A tryptophan on one helix of the target, a plasmid stabilization system protein from Faecalibacterium, lay at the heart of the site, where several side chains of a 72-residue minibinder gathered around it.

Target sequence: MNYFIDVAASAQRDLADAFDYIDLNLKNPSAADKLVAIAWKKFRSLDTFPQRFSLVNDPFLSALGIRLIPVQNHLAFYKVDSSTQTVHILRFLYGHSDWQAILRADVLPI

Starting binder: MSEFEREILPVARELYAQFFGEPVPEGFNNDTLIFLAYFLFKMIKRNPKAFNLTDEEAERLMDRFLEAWEKQ

Computed backbone of the complex, before any changes:
Amino acid sequence: MNYFIDVAASAQRDLADAFDYIDLNLKNPSAADKLVAIAWKKFRSLDTFPQRFSLVNDPFLSALGIRLIPVQNHLAFYKVDSSTQTVHILRFLYGHSDWQAILRADVLPI
Amino acid sequence: MSEFEREILPVARELYAQFFGEPVPEGFNNDTLIFLAYFLFKMIKRNPKAFNLTDEEAERLMDRFLEAWEKQ
């Protein structure tokens, strides 16, 4: 039983920004390529047993079902929707960023 | 299905297969595949031999991708 993999627009932007920064600003295309390759390999792997990785260590985000996987120096944040059999990749953030604040801002009502 | 999607998806599937050495899994989200293909295009264009493509194969694939991509 396989899950669909959906990369949200915000996660698409995050990954593009990370790739471009490493490729163009740091002038390290090999590292940029490697980041994307590893990220997509891990995203694809979530099509089976997607709940095997831990919930984030934040009580509010954990209550929302948000999980993380490490990807090099970044963290991919995702949520499993069993009713639609879909894994939603929510954000792809640098590991030393204030990702808790970023994710909490994402889920707050206006 | 949009005209863009009809044209880009076959190219995106080919880029995926070339990069990962296996076909796109059944049920893989089309929008996600298209977004991934954008990165694969940039990576393959830069170094096609790392992906077991001749210069001619890479050029043809990149031209197909760009032609389809510009229609969005």
């Amino acid at each position: 039983m396989n899950y669909f993999i959906d990369v949200a627009a915000s996660a698409q932007r995050d990954l593009a920004d990370a790739f471009d920064y490493i490729d163009l600003n740091l002038k390290n295309p090999s590292a940029a390529d490697k980041l994307v390759a590893i990220a997509w390999k891990k995203f694809r792997s979530l099509d089976t047993f997607p709940q095997r990785f831990s919930l984030v260590n934040d009580p509010f985000l954990s209550a929302l079902g948000i999980r993380l996987i490490p990807v090099q120096n970044h963290l991919a944040f995702y949520k499993v929707d069993s009713s639609t059999q879909t894994v939603h990749i929510l954000r792809f953030l640098y590991g030393h960023s204030d990702w808790q604040a970023i994710l909490r801002a994402d889920v707050l009502p206006i | 299905m949009s005209e863009f999607e009809r044209e880009i998806l076959p190219v995106a599937r080919e880029l995926y297969a070339q990069f990962f050495g296996e076909p796109v899994p059944e049920g893989f989200n089309n929008d996600t595949l298209i977004f991934l293909a954008y990165f694969l295009f940039k990576m393959i264009k830069r170094n096609p031999k790392a992906f077991n493509l001749t210069d001619e194969e890479a050029e043809r694939l990149m031209d197909r991708f760009l032609e389809a991509w510009e229609k969005q």

All structures and outcomes described here were computed, and none was measured in an assay.

The first mutant, N29V, changed a binder loop residue that only grazed the target's Ile5 and Asp6. Its predicted affinity was essentially unaltered, so the starting design remained the running best. Val29 rested on both residues, and the binder's backbone at positions 27 and 29 hydrogen-bonded to Ile5, but these extra contacts apparently added little.

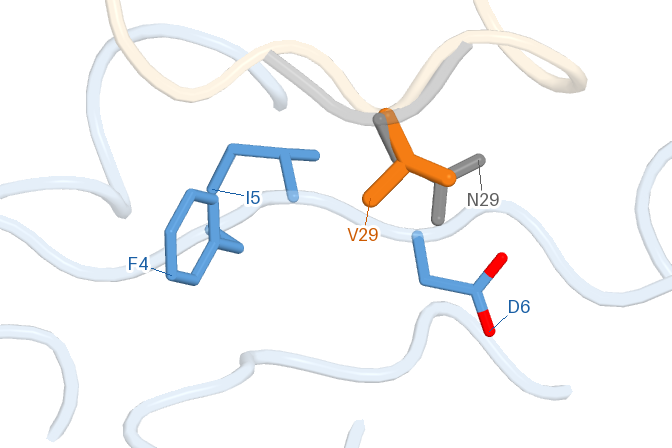
N29V beside target Phe4, Ile5 and Asp6, with the old side chain gray, the new one orange and target residues blue. These views use one predicted model apiece and draw its polar contacts as dashes; a bond that most other predictions lack is treated as absent in the text.

F19N replaced the binder's Phe19, which lay against target Ala37. Affinity was estimated to be lower than that of the running best. No reliable pose emerged; a small polar amide was probably a poor substitute for a ring covering a methyl group.

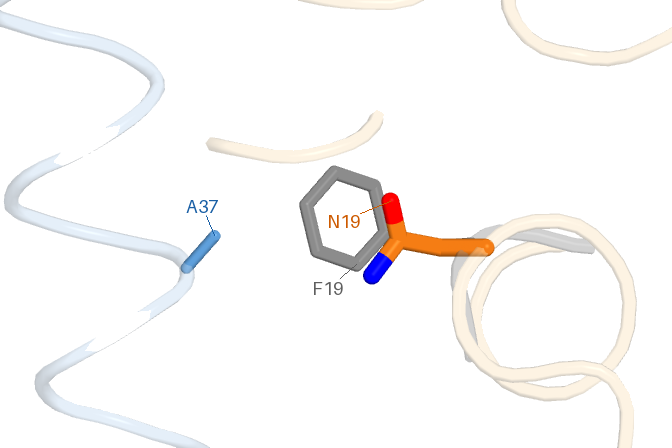
F19N beside target Ala37.

E22L altered the binder loop glutamate that formed a salt bridge with target Arg44. Modelled binding worsened. The mutant could not be placed with confidence, plausibly because leucine offered the arginine no opposite charge.

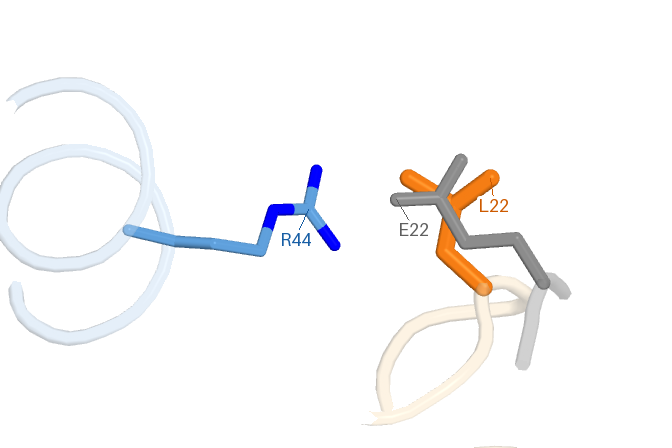
E22L beside target Arg44.

F28W enlarged a binder loop ring that leaned on target Trp40. The prediction was that this left binding about unchanged, and it was not kept. Trp28 reached target Arg44 as well as Trp40, while binder Met43 lost touch with target Phe19, perhaps an even trade.

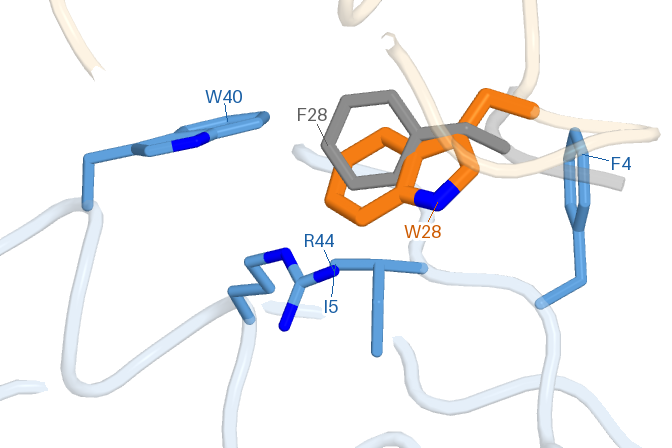
F28W among target Phe4, Ile5, Trp40 and Arg44.

E22N put a neutral amide in place of the binder's salt-bridge partner for target Arg44. It was expected to make binding weaker. The pose was uncertain, as with leucine, suggesting that polarity alone could not stand in for the negative charge.

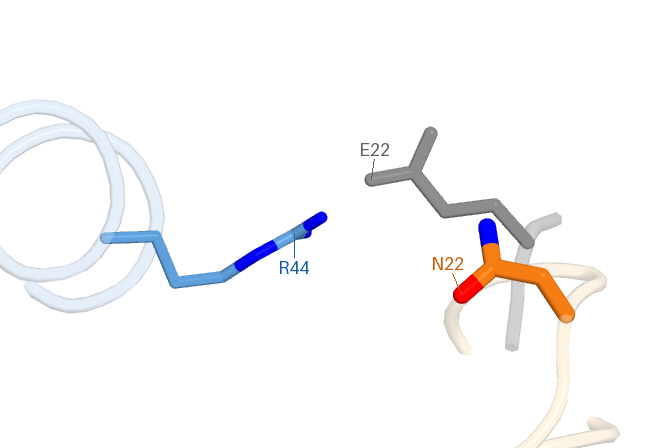
E22N beside target Arg44.

T32M, in the binder's second helix, replaced a threonine that hydrogen-bonded to the backbone of target Val7 and nestled against Val7 and Trp40. Computed affinity stayed about level, and threonine was retained. Methionine touched target Ile5, Val7 and Trp40, and this wider nonpolar contact may have offset the missing hydrogen bond.

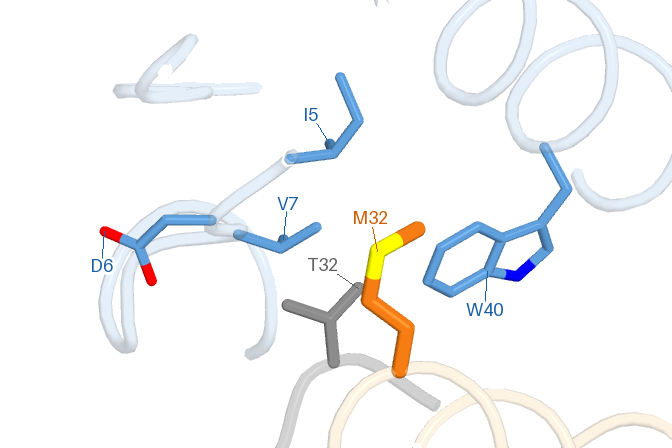
T32M among target Ile5, Asp6, Val7 and Trp40.

F28V swapped the binder loop's ring on target Trp40 for a small branched side chain. Affinity was estimated to be far higher, and this mutant became the running best. Val28 still met Trp40, while binder Tyr16 now lay against that tryptophan and hydrogen-bonded to it, and binder Gly27 made a backbone hydrogen bond with target Ile5. Valine probably left its neighbours room to settle that neither phenylalanine nor tryptophan allowed.

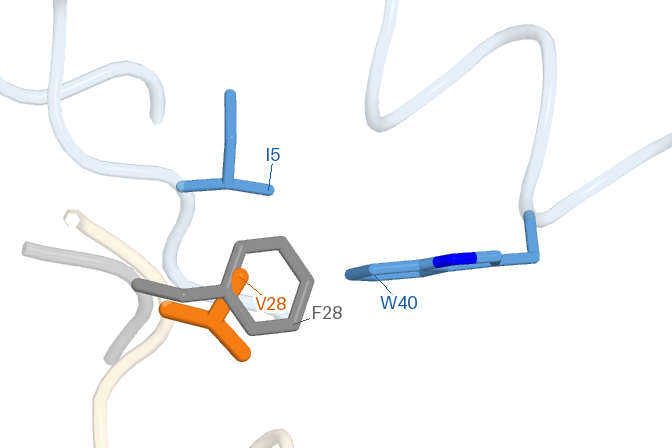
F28V beside target Ile5 and Trp40.

With Val28 carried forward, F39D replaced a ring on the binder's second helix that covered target Ala16, Phe19 and Val36. Modelled binding worsened sharply. No dependable pose was found, and burying a carboxylate in so nonpolar a patch would likely be costly.

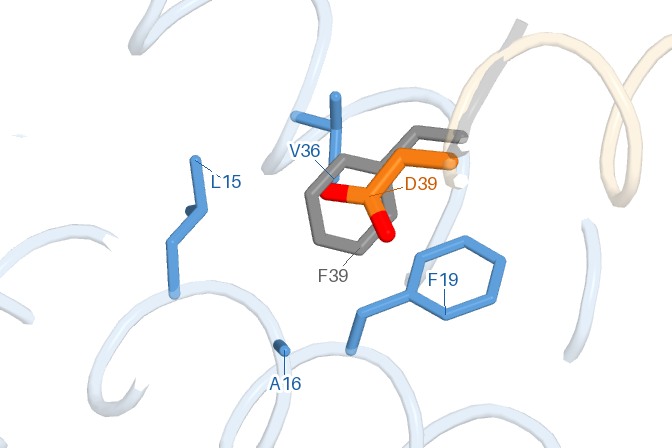
F39D among target Leu15, Ala16, Phe19 and Val36.

One helical turn away, F35H changed the binder residue resting on target Gln12 and Leu15. The prediction was that it greatly weakened binding. Its placement was unreliable, but histidine's smaller, more polar ring may have covered this surface poorly.

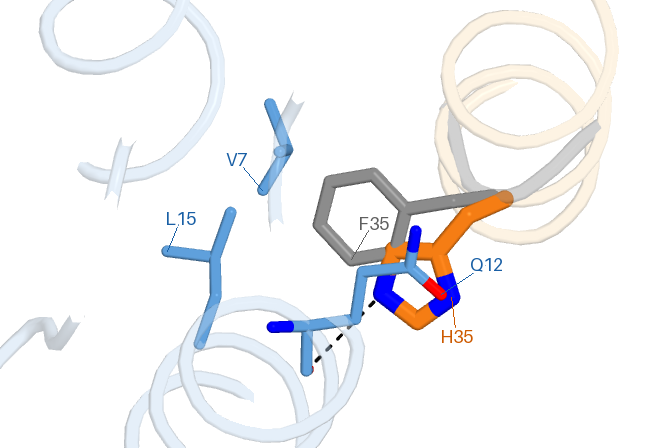
F35H among target Val7, Gln12 and Leu15.

G27W added a large side chain to the binder loop glycine whose backbone paired with target Ile5. Binding was expected to be weaker. Trp27 contacted target Phe4, Ile5, Arg44 and Asp47, yet the backbone hydrogen bond disappeared, as did one from binder Asn29 to target Asp6. Glycine probably permitted a loop shape worth more than the added surface.

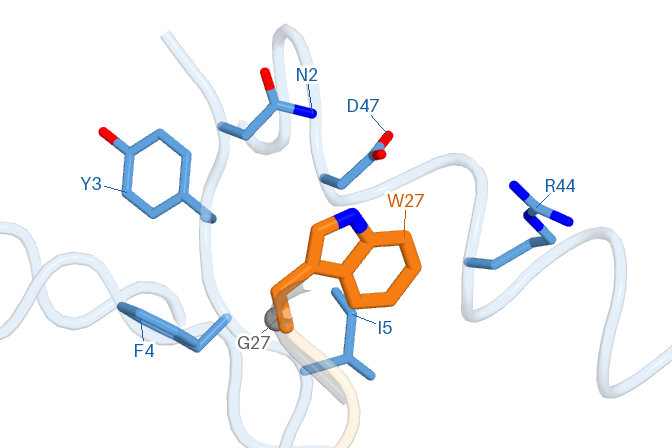
G27W among target residues including Phe4, Ile5, Arg44 and Asp47.

F35K exchanged the binder's ring over target Gln12 and Leu15 for a flexible, charged chain. Predicted affinity was severely compromised. There was no trustworthy pose to inspect, though lysine presumably lacked the broad nonpolar face that suited Leu15.

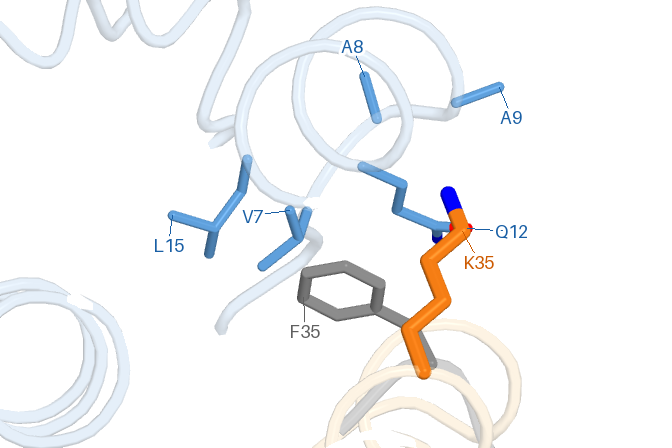
F35K laid onto the earlier design's pose, near target Val7, Gln12 and Leu15.

A50L lengthened a binder loop residue that had no consistent contact with the target. Affinity was estimated to be higher, so Leu50 joined Val28 in the running best. The leucine merely brushed target Asp33, and the contacts did not explain the gain.

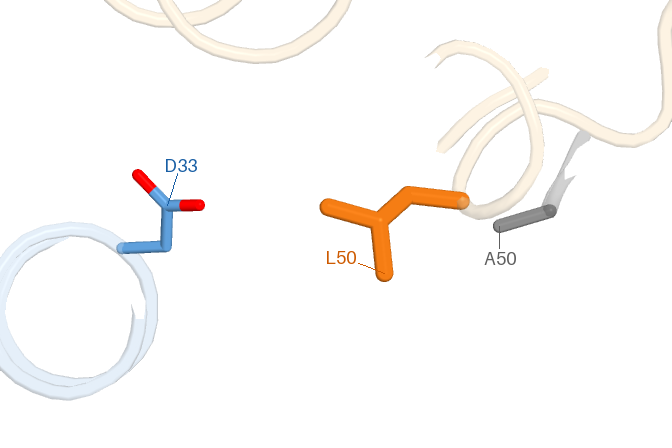
A50L beside target Asp33.

V28R placed a long, charged residue where the binder's valine sat on target Trp40. Modelled binding deteriorated greatly. Arg28 only skimmed target Phe4, Trp40 and Arg44; binder Tyr16 lost its hold on Trp40, and binder Phe20 left target Lys41. Bulk probably undid the close fit that valine allowed, and a positive charge near Arg44 may have added to the cost.

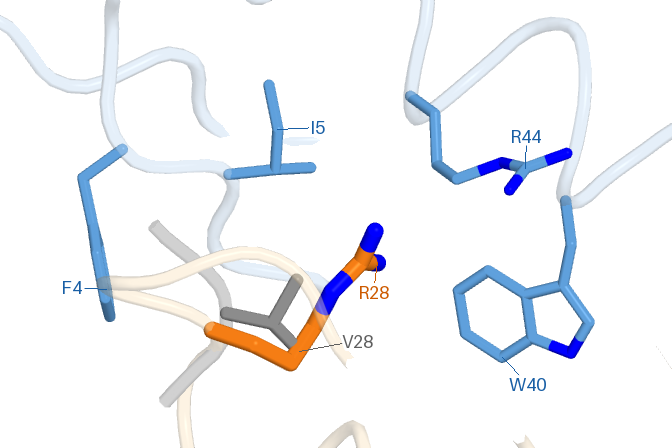
V28R among target Phe4, Ile5, Trp40 and Arg44.

F39L trimmed the binder ring that, in the running best, covered target Leu15, Ala16, Phe19 and Val36. It was predicted to strengthen binding greatly and was carried forward with Val28 and Leu50. Leu39 met the same residues, while binder Met43 regained target Phe19 and binder Phe20 lost target Lys41. Unlike aspartate, leucine kept the patch nonpolar, and it may have fitted more snugly than the rigid ring.

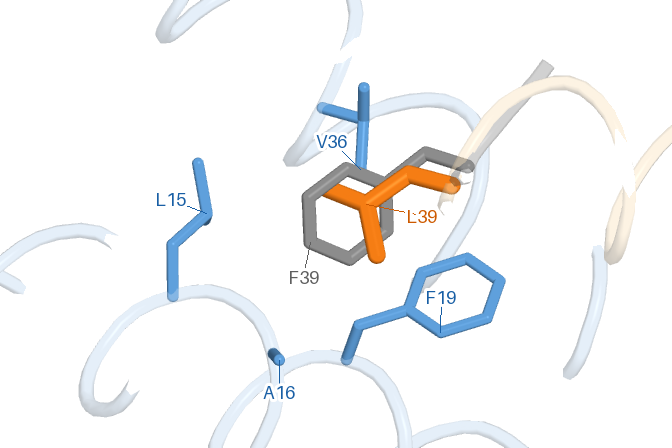
F39L among target Leu15, Ala16, Phe19 and Val36.

F35V shortened the binder side chain lying across target Gln12 and Leu15. This was expected to make binding far weaker. Val35 reached only Gln12, and although binder Thr32 gained a hydrogen bond to that glutamine, binder Gly27 lost its bond to target Ile5. Taken with histidine and lysine, valine suggested that this position needed both size and nonpolar character.

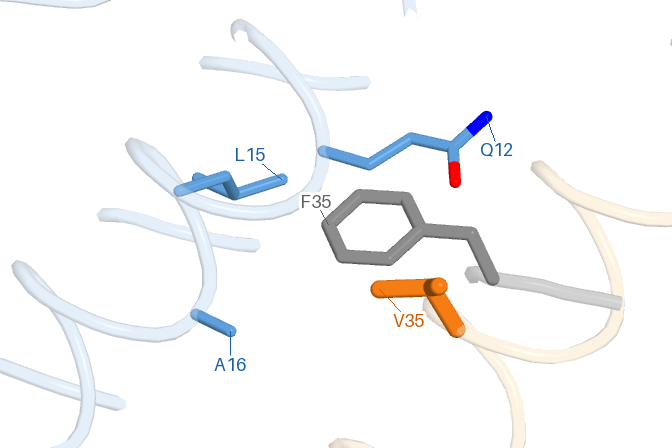
F35V among target Gln12, Leu15 and Ala16.

N29Y replaced the binder loop asparagine that touched and hydrogen-bonded to target Asp6. Predicted affinity was about the same, and the running best stood. Tyr29 lay against target Phe4, Asp6 and Thr86, with a hydrogen bond to Thr86 and a backbone one to Ile5. Binder Asp31, however, came near the like charge of Asp6, possibly cancelling the benefit. As with valine here, more contacts did not mean a better ranking.

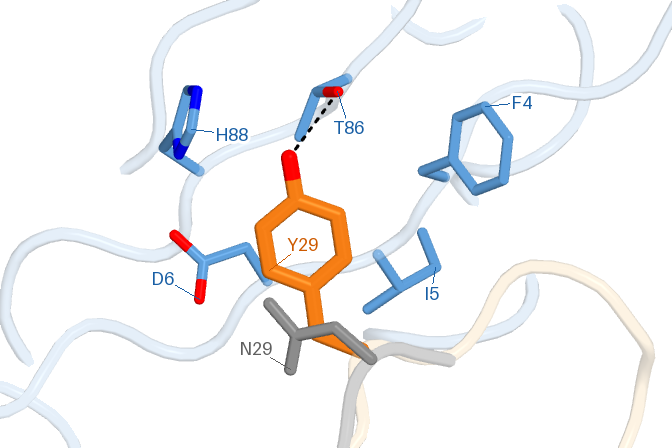
N29Y among target Phe4, Ile5, Asp6, Thr86 and His88.

The best design overall combined F28V, A50L and F39L. It was predicted to bind far better than the start, with a confidently modelled interface.

Final binder: MSEFEREILPVARELYAQFFGEPVPEGVNNDTLIFLAYLLFKMIKRNPKLFNLTDEEAERLMDRFLEAWEKQ

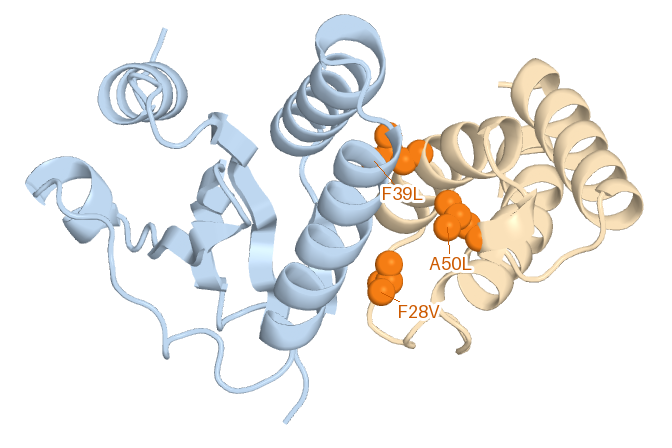
The final complex, with the target pale blue, the binder pale orange and the side chains that differ from the start as orange spheres.

The predictions favored a binder that enclosed target Trp40 with Tyr16, Phe20, Thr32, Leu36 and a compact nonpolar residue, valine, at position 28. Nearby, they preferred a negative charge at binder position 22 for target Arg44, phenylalanine at 19 for target Ala37, and glycine at 27 for backbone pairing with target Ile5. Along the binder's second helix, they favored a large nonpolar ring at 35 over target Gln12 and Leu15, but the smaller leucine at 39. Binder Met43 extended that packing, and Lys42 and Arg46 formed salt bridges with target aspartates, though these three were never varied. Leucine was preferred at binder position 50 for unclear reasons, while 29 and 32 tolerated the replacements tried.

On the binder, the predictions argued against polar or charged residues at 19, 28, 35 and 39, against neutralizing Glu22 or shrinking Phe35, and against bulk at 27 and 28, even when it reached more of the target.